# Designing an antibody Fv against an actinomycete C1 family peptidase

The target was a C1 family peptidase from Actinomycetes: MKHDGVEDPLEEALAQLRPVILVVEVTDQFHWPNGDGIVAVPDVRATVGGYHAVTCVGAANHPVHGRLLLIKNSWGTEWGLGGYCWLPVDYLEGFAVQAAIIDVVSES

The starting Fv, with each chain numbered sequentially: VH: EVQLQQSGPELVKPGASVKMSCKASGYTSKYDFAHWVKQKPGQGLEWIGYIVPGLDVAKYNEKFKGKATLTSDKSSSTAYMELSSLTSEDSAVYYCARGFGMEYWGQGTLVTVSA VL: DIVMTQSPATLSVTPGDRVSLSCRASQSVSDSLHWYRQKSHESPRLLIKYASHSSSGIPSRFSGSGSGSDFTLSINSVEPEDVGVYYCQNSNYIPYTFGSGTKLEIK

The two are predicted to dock like this:
């Protein structure tokens, strides 16, 4: 049985080396990734920051935070890890699930 | 098992530069971090910075900007640190550590700066 | 920079004692706090990651607790091999910072 917490279409696209466009709610935590580039999952929505499109270009397993998505952002190289961040799948479930657009490339 | 092998000790004169290496074996993570940590004799630990070879991104402790330069060679799983304009304050053991955190540590490279 | 304050500076104990080592951050580091032990003439070794998660191969007598700015490393029955200096370390903010250490000694 496969593990929970990861959307199957997203993982299939990444396994095929296809970037996926995600629409996420912008939170304070998204503005300020922590020192290792990980975006914290907010406990509650503090301020509505609107929605922003980003590109998911990879994934990795973190020993504590679980499945992380490698996100390439458009806010310059001073943001995050040189313009990238690690976005937990839990962030998608809480702050992108209802507004996220997952663009799975159909041509192969 | 992950193992980190650092380059051997260095005895250098003030004003010189030194470049040390940290080679990982048994390690395959594409987006791993390579950290560098300084420890002067009998003293605590000071984080210098990290490099993420898969993203070609480095972050530094401001205290070491201009002193340390971090590079990597992905094909050989080797991270490098160069220290420039050495002074006696740079005499220390320098550790490399790998992982998202600092899960795996090398044996350290002793740098002695002597006139 | 986040200042990590460890106490006590030195802890002298008898094997079998239950001990607690304290680490306080100058501002919240969430759960991004890690504990290391460094034995004499050895590299540091990660004991506890993210406040409470044991690193691979670490004996069960080591445990961590806390979040935010106050953290504790507990050793529920000290063994002679536990002699060394224990460091806490912040990874929530750049620069990563270590505490000044707690030296654990056997009486």

All structures and effects on binding described here were estimated by computer, and none was measured.

## Light-chain Tyr96→Phe

The first candidate, light-chain Tyr96→Phe, ranked level with the starting design and was not kept. Tyrosine in this CDR-L3 position rested against target Gly35, while phenylalanine touched both Gly35 and Asp36. The ring alone seemed sufficient beside this loop, with the hydroxyl adding little.

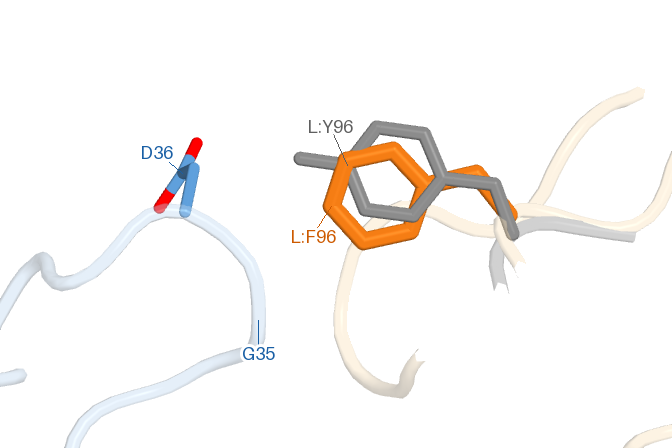
Light-chain Tyr96→Phe beside target Gly35 and Asp36, with the old side chain in gray, the new one in orange and target residues in blue. The close-ups each come from a single predicted structure, whose polar contacts are dashed; a bond that most other predictions lack is treated as absent in the text.

## Light-chain Ser32→Asn

Light-chain Ser32→Asn raised the predicted affinity. The short CDR-L1 serine had only grazed target Asn34, whereas asparagine lay against it and formed a hydrogen bond. An amide reaches farther and can both donate and accept hydrogen bonds, which probably suited this polar partner. The candidate became the best design so far.

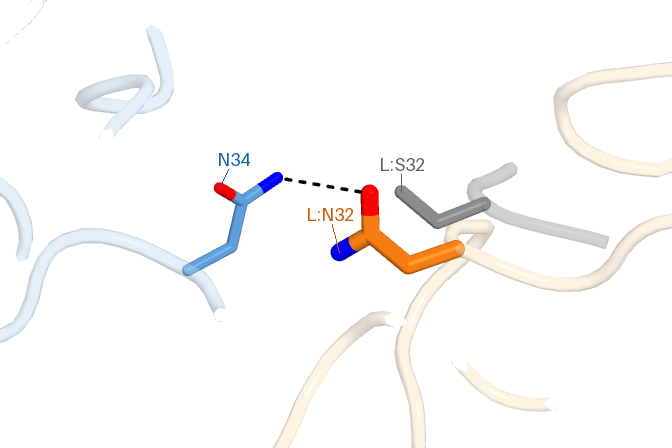
Light-chain Ser32→Asn with target Asn34.

## Heavy-chain Phe33→Leu

With heavy-chain Phe33→Leu, in CDR-H1, the design ranked lower, so phenylalanine stayed. Both side chains met target Asp36 and Leu81, but heavy-chain Val57 lost its own contact with Leu81. The smaller, branched leucine may have filled the space less well than a flat ring.

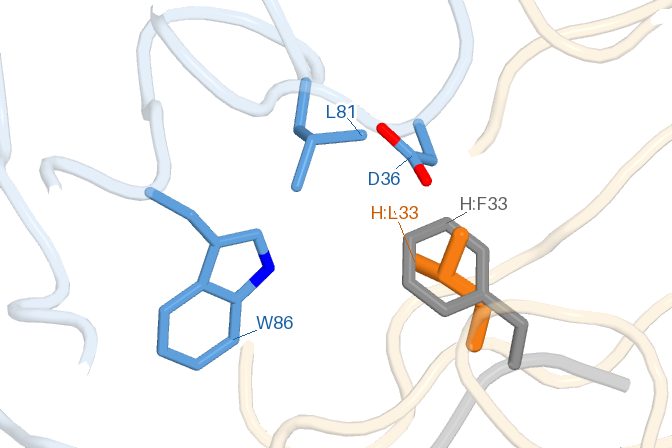
Heavy-chain Phe33→Leu among target Asp36, Leu81 and Trp86.

## Light-chain Tyr96→His

Light-chain Tyr96→His left the ranking essentially unchanged and was set aside. In the best design so far, tyrosine touched target Gly35 and hydrogen-bonded to the backbone of Gly35 and Asp36. Histidine kept the Gly35 contact and bonded to Asp36. Elsewhere, heavy-chain Phe100 gained target Pro63 while light-chain Tyr50 lost its bond to Asp36, among other shifts. A smaller, polar ring was apparently acceptable too.

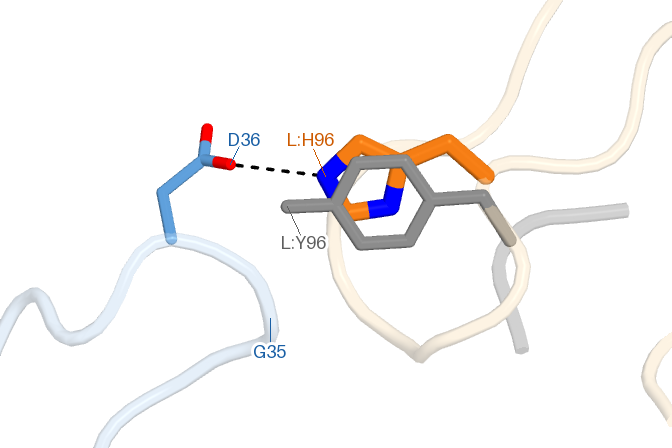
Light-chain Tyr96→His next to target Gly35 and Asp36.

## Light-chain Asn92→Gln

The candidate carrying light-chain Asn92→Gln ranked higher and became the best design so far. Both residues linked this part of CDR-L3 to target Gly35 through a backbone-to-backbone hydrogen bond, but glutamine, longer by a methylene group, also reached Asn34. Light-chain Tyr96 gained a bond to Asp36, although light-chain Ile94 lost touch with Gly35. The extra reach plausibly helped because it left the backbone pairing intact.

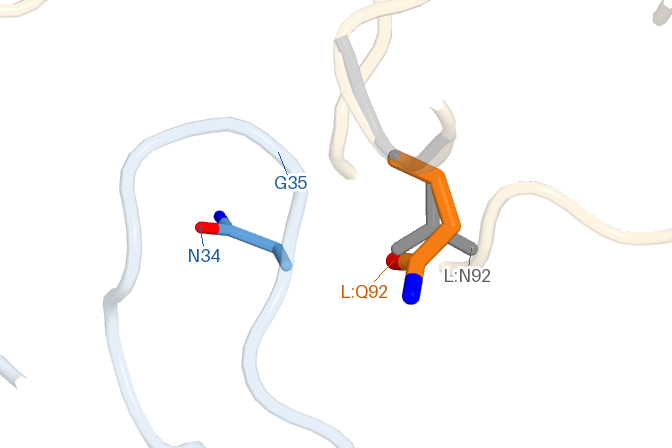
Light-chain Asn92→Gln alongside target Asn34 and Gly35.

## Heavy-chain Leu55→Val

Predicted affinity was far lower after heavy-chain Leu55→Val, which was dropped. From CDR-H2, leucine spanned a hydrophobic patch formed by target Leu70, Leu81 and Tyr84. Valine retained only Tyr84, and some light-chain contacts disappeared as well. Valine is also nonpolar, but it is shorter and branches closer to the backbone, so it probably could not cover the patch.

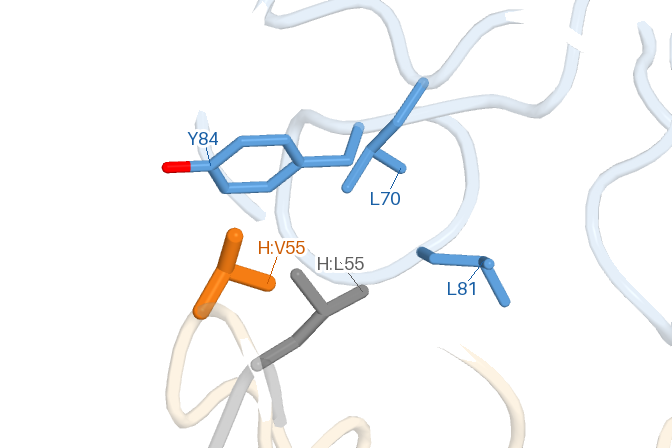
Heavy-chain Leu55→Val with target Leu70, Leu81 and Tyr84.

## Heavy-chain Tyr31→Asn

Heavy-chain Tyr31→Asn ranked lower, and tyrosine was retained. Its ring in CDR-H1 lay against target Leu70 and Trp86, both on strands, while asparagine reached only Trp86. Light-chain Ile94 regained target Gly35, evidently without making up the difference. A small polar amide was likely a poor cover for this nonpolar surface.

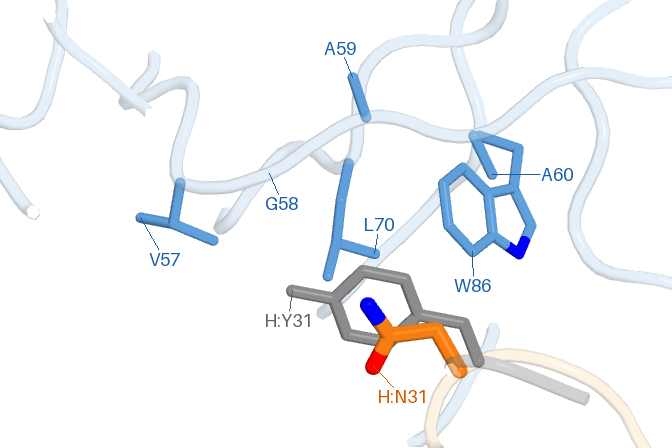
Heavy-chain Tyr31→Asn near target residues including Ala60, Leu70 and Trp86.

## Light-chain Ser91→Met

Light-chain Ser91→Met fell far down the ranking and was discarded. The CDR-L3 serine made a backbone-to-backbone hydrogen bond with target Gly35, whereas methionine made no lasting contact. Light-chain Asn32 also let go of target Asn34, and light-chain Lys49 of Pro63. Methionine has the same backbone groups as serine, so its bulk may have disturbed the close approach to the target loop.

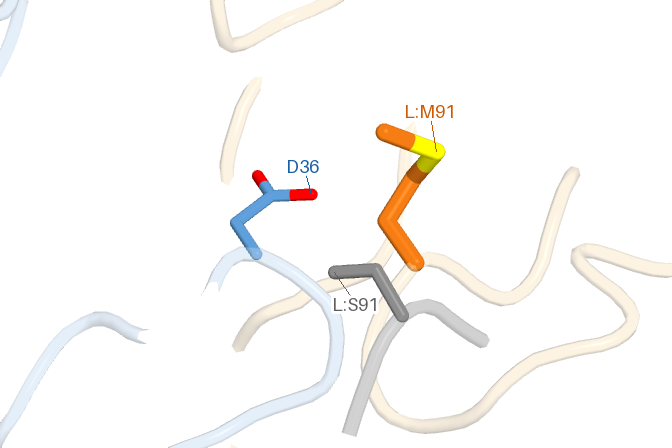
Light-chain Ser91→Met near target Asp36.

## Light-chain His53→Ile/Tyr96→Val

Together, light-chain His53→Ile/Tyr96→Val gave a much lower predicted affinity, and neither was kept. In CDR-L2, isoleucine touched target Val64 just as histidine had. Valine at position 96, however, lost all of tyrosine's contacts and hydrogen bonds with Gly35 and Asp36. Since phenylalanine and histidine had been tolerated there, loss of the ring was a plausible cause, but the paired replacements could not be judged separately.

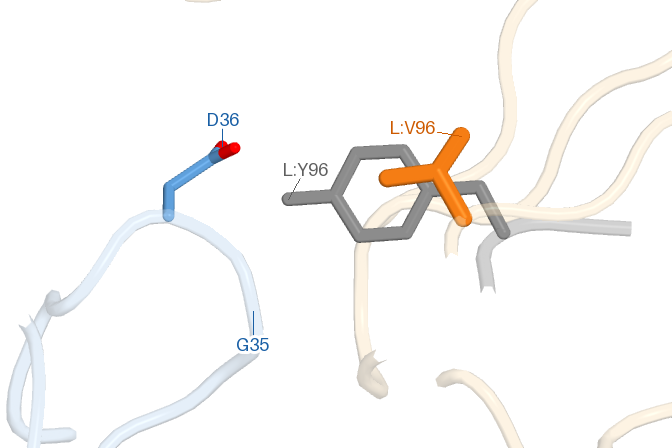
Light-chain Tyr96→Val with target Gly35 and Asp36.

## Heavy-chain Val52→Thr/Leu55→Phe

The CDR-H2 pair, heavy-chain Val52→Thr/Leu55→Phe, ranked far below the best design so far and went no further. Valine had touched target Leu81, but the more polar threonine had no stable partner. Phenylalanine kept leucine's contacts with target Leu70 and Leu81 and missed Tyr84. Either replacement, or both, could have spoiled the fit against the hydrophobic patch.

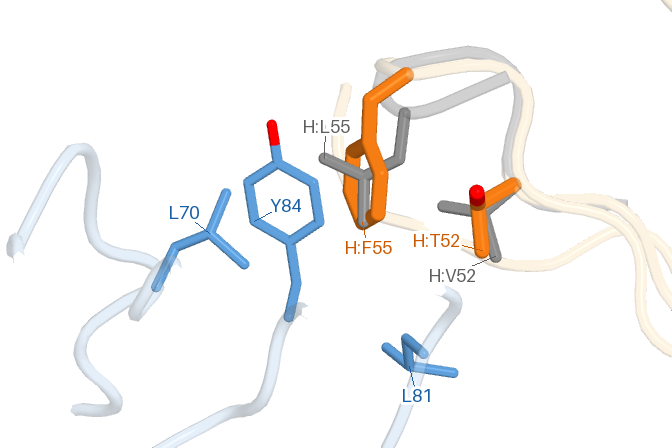
Heavy-chain Val52→Thr/Leu55→Phe facing target Leu70, Leu81 and Tyr84.

## Heavy-chain Phe33→Tyr/light-chain Tyr96→Phe

Predicted affinity was higher with heavy-chain Phe33→Tyr/light-chain Tyr96→Phe, and both were carried forward. Heavy-chain Tyr33 stayed against target Asp36, gave up Leu81, and added hydrogen bonds to the Asp36 backbone and to Trp86. Light-chain Phe96 lost tyrosine's hydrogen bonds but lay against Gly35 and Asp36. Light-chain Gln92 now bonded to target Asn34, while light-chain Asn32 lost contact with it.

Tyr96→Phe alone had been neutral in the starting design, which pointed to the new heavy-chain hydroxyl as the likelier source of the gain. Phe33→Tyr was never tried alone, however.

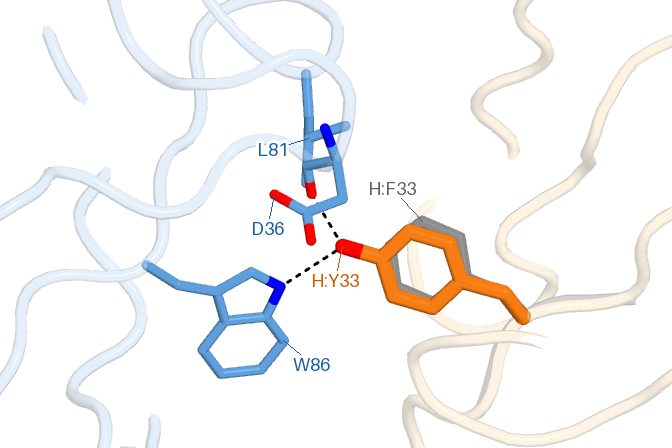
Heavy-chain Phe33→Tyr among target Asp36, Leu81 and Trp86.

## Heavy-chain Val57→Ile

Heavy-chain Val57→Ile made no clear difference to the ranking, so valine remained in CDR-H2. Isoleucine preserved the contacts with target Leu81 and Gly82 and extended to Tyr84, while heavy-chain Val52 and Lys59 also met Leu81. There seemed to be room for the extra carbon, but additional contacts did not by themselves make a better design.

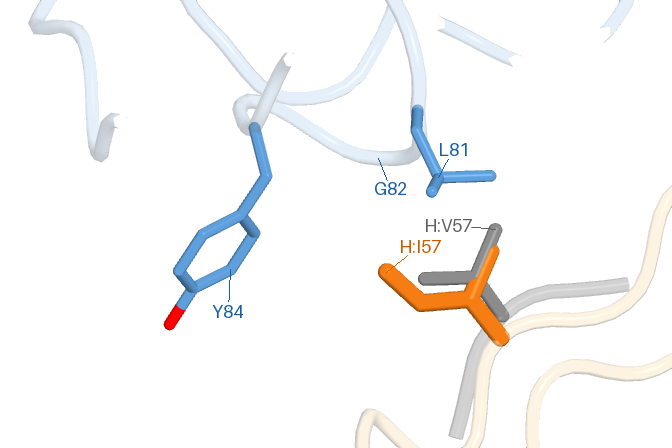
Heavy-chain Val57→Ile beside target Leu81, Gly82 and Tyr84.

## Heavy-chain Leu55→Gly

Heavy-chain Leu55→Gly sharply lowered the predicted affinity and was rejected. With no side chain, the position lost target Leu70, Leu81 and Tyr84 altogether. Glycine may also have loosened the loop, but the simplest reading, consistent with valine, was that the patch needed a side chain long enough to cover it.

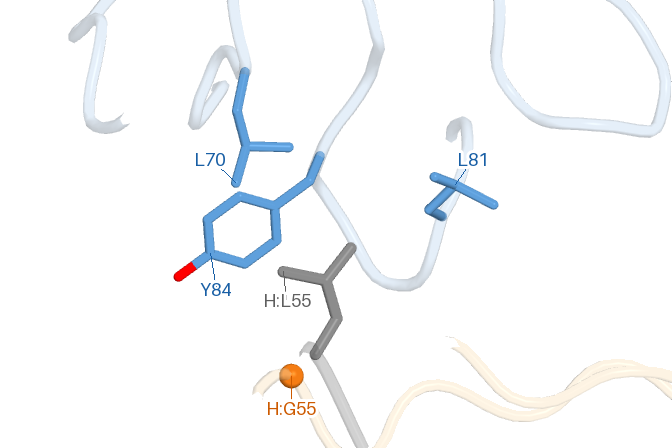
Heavy-chain Leu55→Gly opposite target Leu70, Leu81 and Tyr84.

## Heavy-chain Tyr33→Leu

The heavy-chain Tyr33→Leu candidate ranked much lower, and tyrosine stayed. Leucine still touched target Asp36 but could not hydrogen-bond to its backbone or to Trp86. Heavy-chain Leu55 also lost target Leu81, and heavy-chain Phe100 lost Ala60. Leucine had fallen short of phenylalanine earlier, and the larger drop here suggested that both ring and hydroxyl contributed.

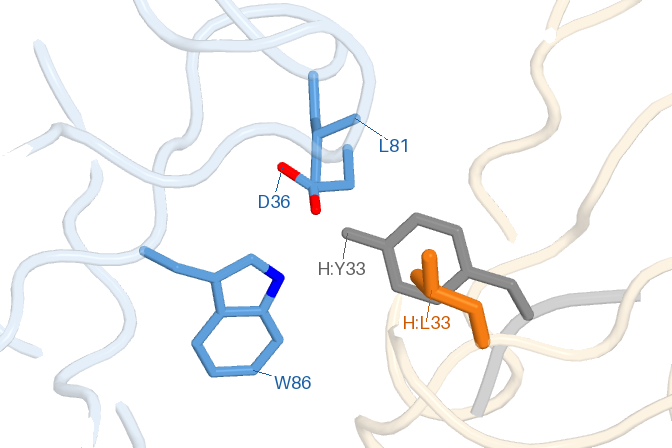
Heavy-chain Tyr33→Leu with target Asp36, Leu81 and Trp86.

## Heavy-chain Leu55→Trp/light-chain Ile94→Leu

Combining heavy-chain Leu55→Trp/light-chain Ile94→Leu lowered the rank, and neither was adopted. Tryptophan touched target Leu70 and Leu81 but, like phenylalanine, missed Tyr84. In CDR-L3, leucine kept isoleucine's contact with target Gly35, and light-chain Asn32 recovered its bond to Asn34. A broad, rigid ring may have matched the patch less well than leucine, though the light-chain replacement could also have contributed.

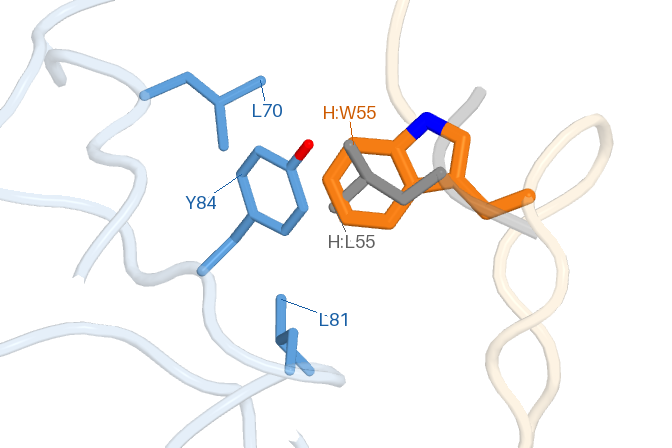
Heavy-chain Leu55→Trp near target Leu70, Leu81 and Tyr84.

## Light-chain Tyr50→Thr

Predicted affinity was about the same with light-chain Tyr50→Thr, and the best design so far stood. The CDR-L2 tyrosine hydrogen-bonded to target His62 and lay against His62, Val64 and His65, whereas threonine retained only Val64. The contacts did not explain why so much could be lost at no clear cost.

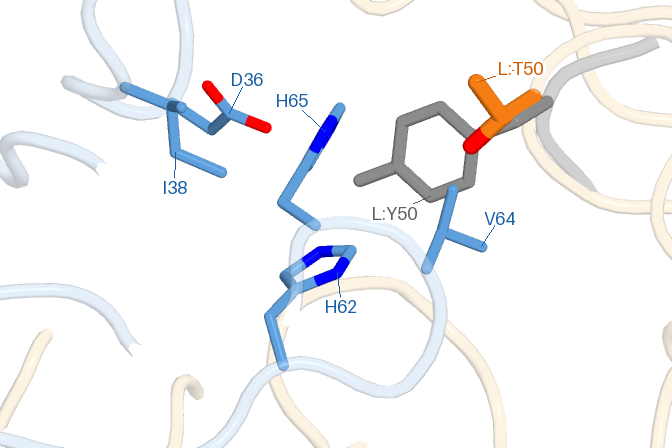
Light-chain Tyr50→Thr with nearby target residues including His62, Val64 and His65.

## Heavy-chain Phe100→Ile

Heavy-chain Phe100→Ile, in CDR-H3, ranked lower and was not kept. Phenylalanine reached target Ala60, His62, Leu68 and Trp86, while isoleucine held on to His62 alone. Both are hydrophobic, so the ring's breadth and reach across this largely nonpolar surface probably made the difference.

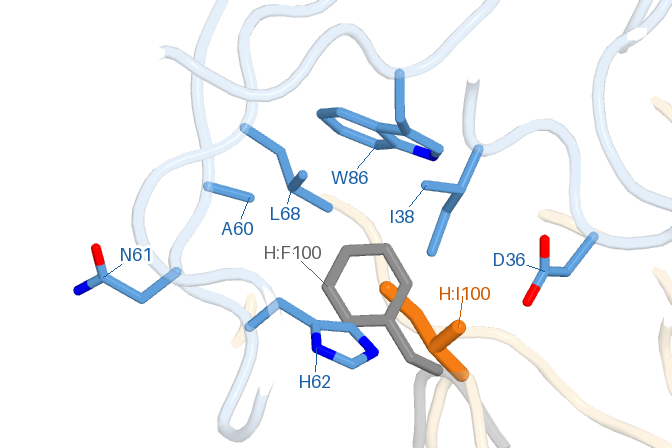
Heavy-chain Phe100→Ile among target residues including Ala60, His62, Leu68 and Trp86.

## Heavy-chain Tyr33→Trp

For heavy-chain Tyr33→Trp, predicted affinity was far lower, so tyrosine was retained. Tryptophan kept the bond to the backbone of target Asp36 and touched Asp36, Ile38 and Trp86, but tyrosine's hydrogen bond to Trp86 was gone. Heavy-chain Phe100 lost Trp86 while gaining Pro63, and heavy-chain Leu55 lost Leu81. The larger ring may have gained its contacts by crowding its neighbours off the target.

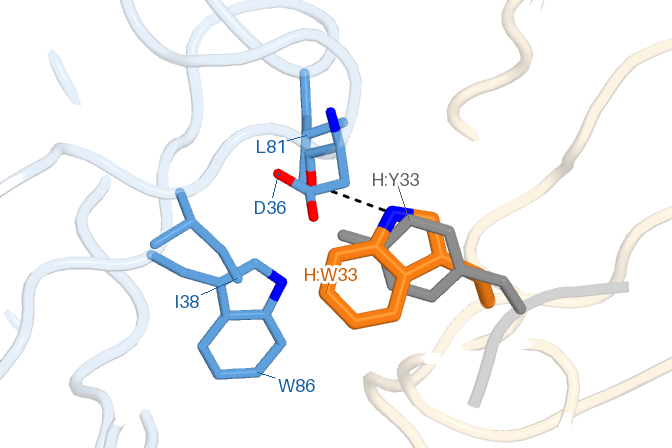
Heavy-chain Tyr33→Trp with target Asp36, Ile38, Leu81 and Trp86.

## The final design

The best design overall carried heavy-chain Phe33→Tyr and light-chain Ser32→Asn/Asn92→Gln/Tyr96→Phe. It ranked far higher than the starting design, and its interface was predicted with confidence.

Its sequences were: VH: EVQLQQSGPELVKPGASVKMSCKASGYTSKYDYAHWVKQKPGQGLEWIGYIVPGLDVAKYNEKFKGKATLTSDKSSSTAYMELSSLTSEDSAVYYCARGFGMEYWGQGTLVTVSA VL: DIVMTQSPATLSVTPGDRVSLSCRASQSVSDNLHWYRQKSHESPRLLIKYASHSSSGIPSRFSGSGSGSDFTLSINSVEPEDVGVYYCQNSQYIPFTFGSGTKLEIK

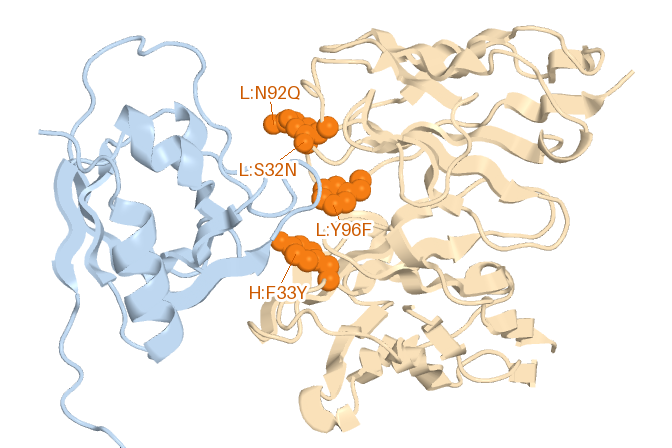
The whole final complex, with the target in pale blue, the binder in pale orange and the side chains that differ from the start as orange spheres.

## What the predictions favored against this target

The heavy chain needed well-fitted nonpolar cover. The predictions favored heavy-chain Leu55 across target Leu70, Leu81 and Tyr84, with valine or isoleucine at heavy-chain position 57 beside it. Aromatic rings were preferred at heavy-chain Tyr31 and Phe100, both contacting target Trp86. At heavy-chain position 33, tyrosine appeared best, offering a ring of moderate size and hydrogen bonds to target Asp36 and Trp86.

The light chain mainly engaged the target loop from Asn34 to Asp36. There the predictions favored small Ser91, the longer amide of Gln92, and a ring at position 96, whether tyrosine, phenylalanine or histidine. Light-chain Asn32 helped when introduced, although its contact with Asn34 did not persist. Light-chain position 50, facing the target's His62 loop, tolerated a much smaller side chain.

The predictions argued against shrinking heavy-chain positions 31, 55 or 100, placing leucine or tryptophan at heavy-chain position 33, or putting bulky methionine at light-chain position 91. Aromatics at heavy-chain position 55 and valine at light-chain position 96 also looked unfavorable, though each was tried only alongside another replacement.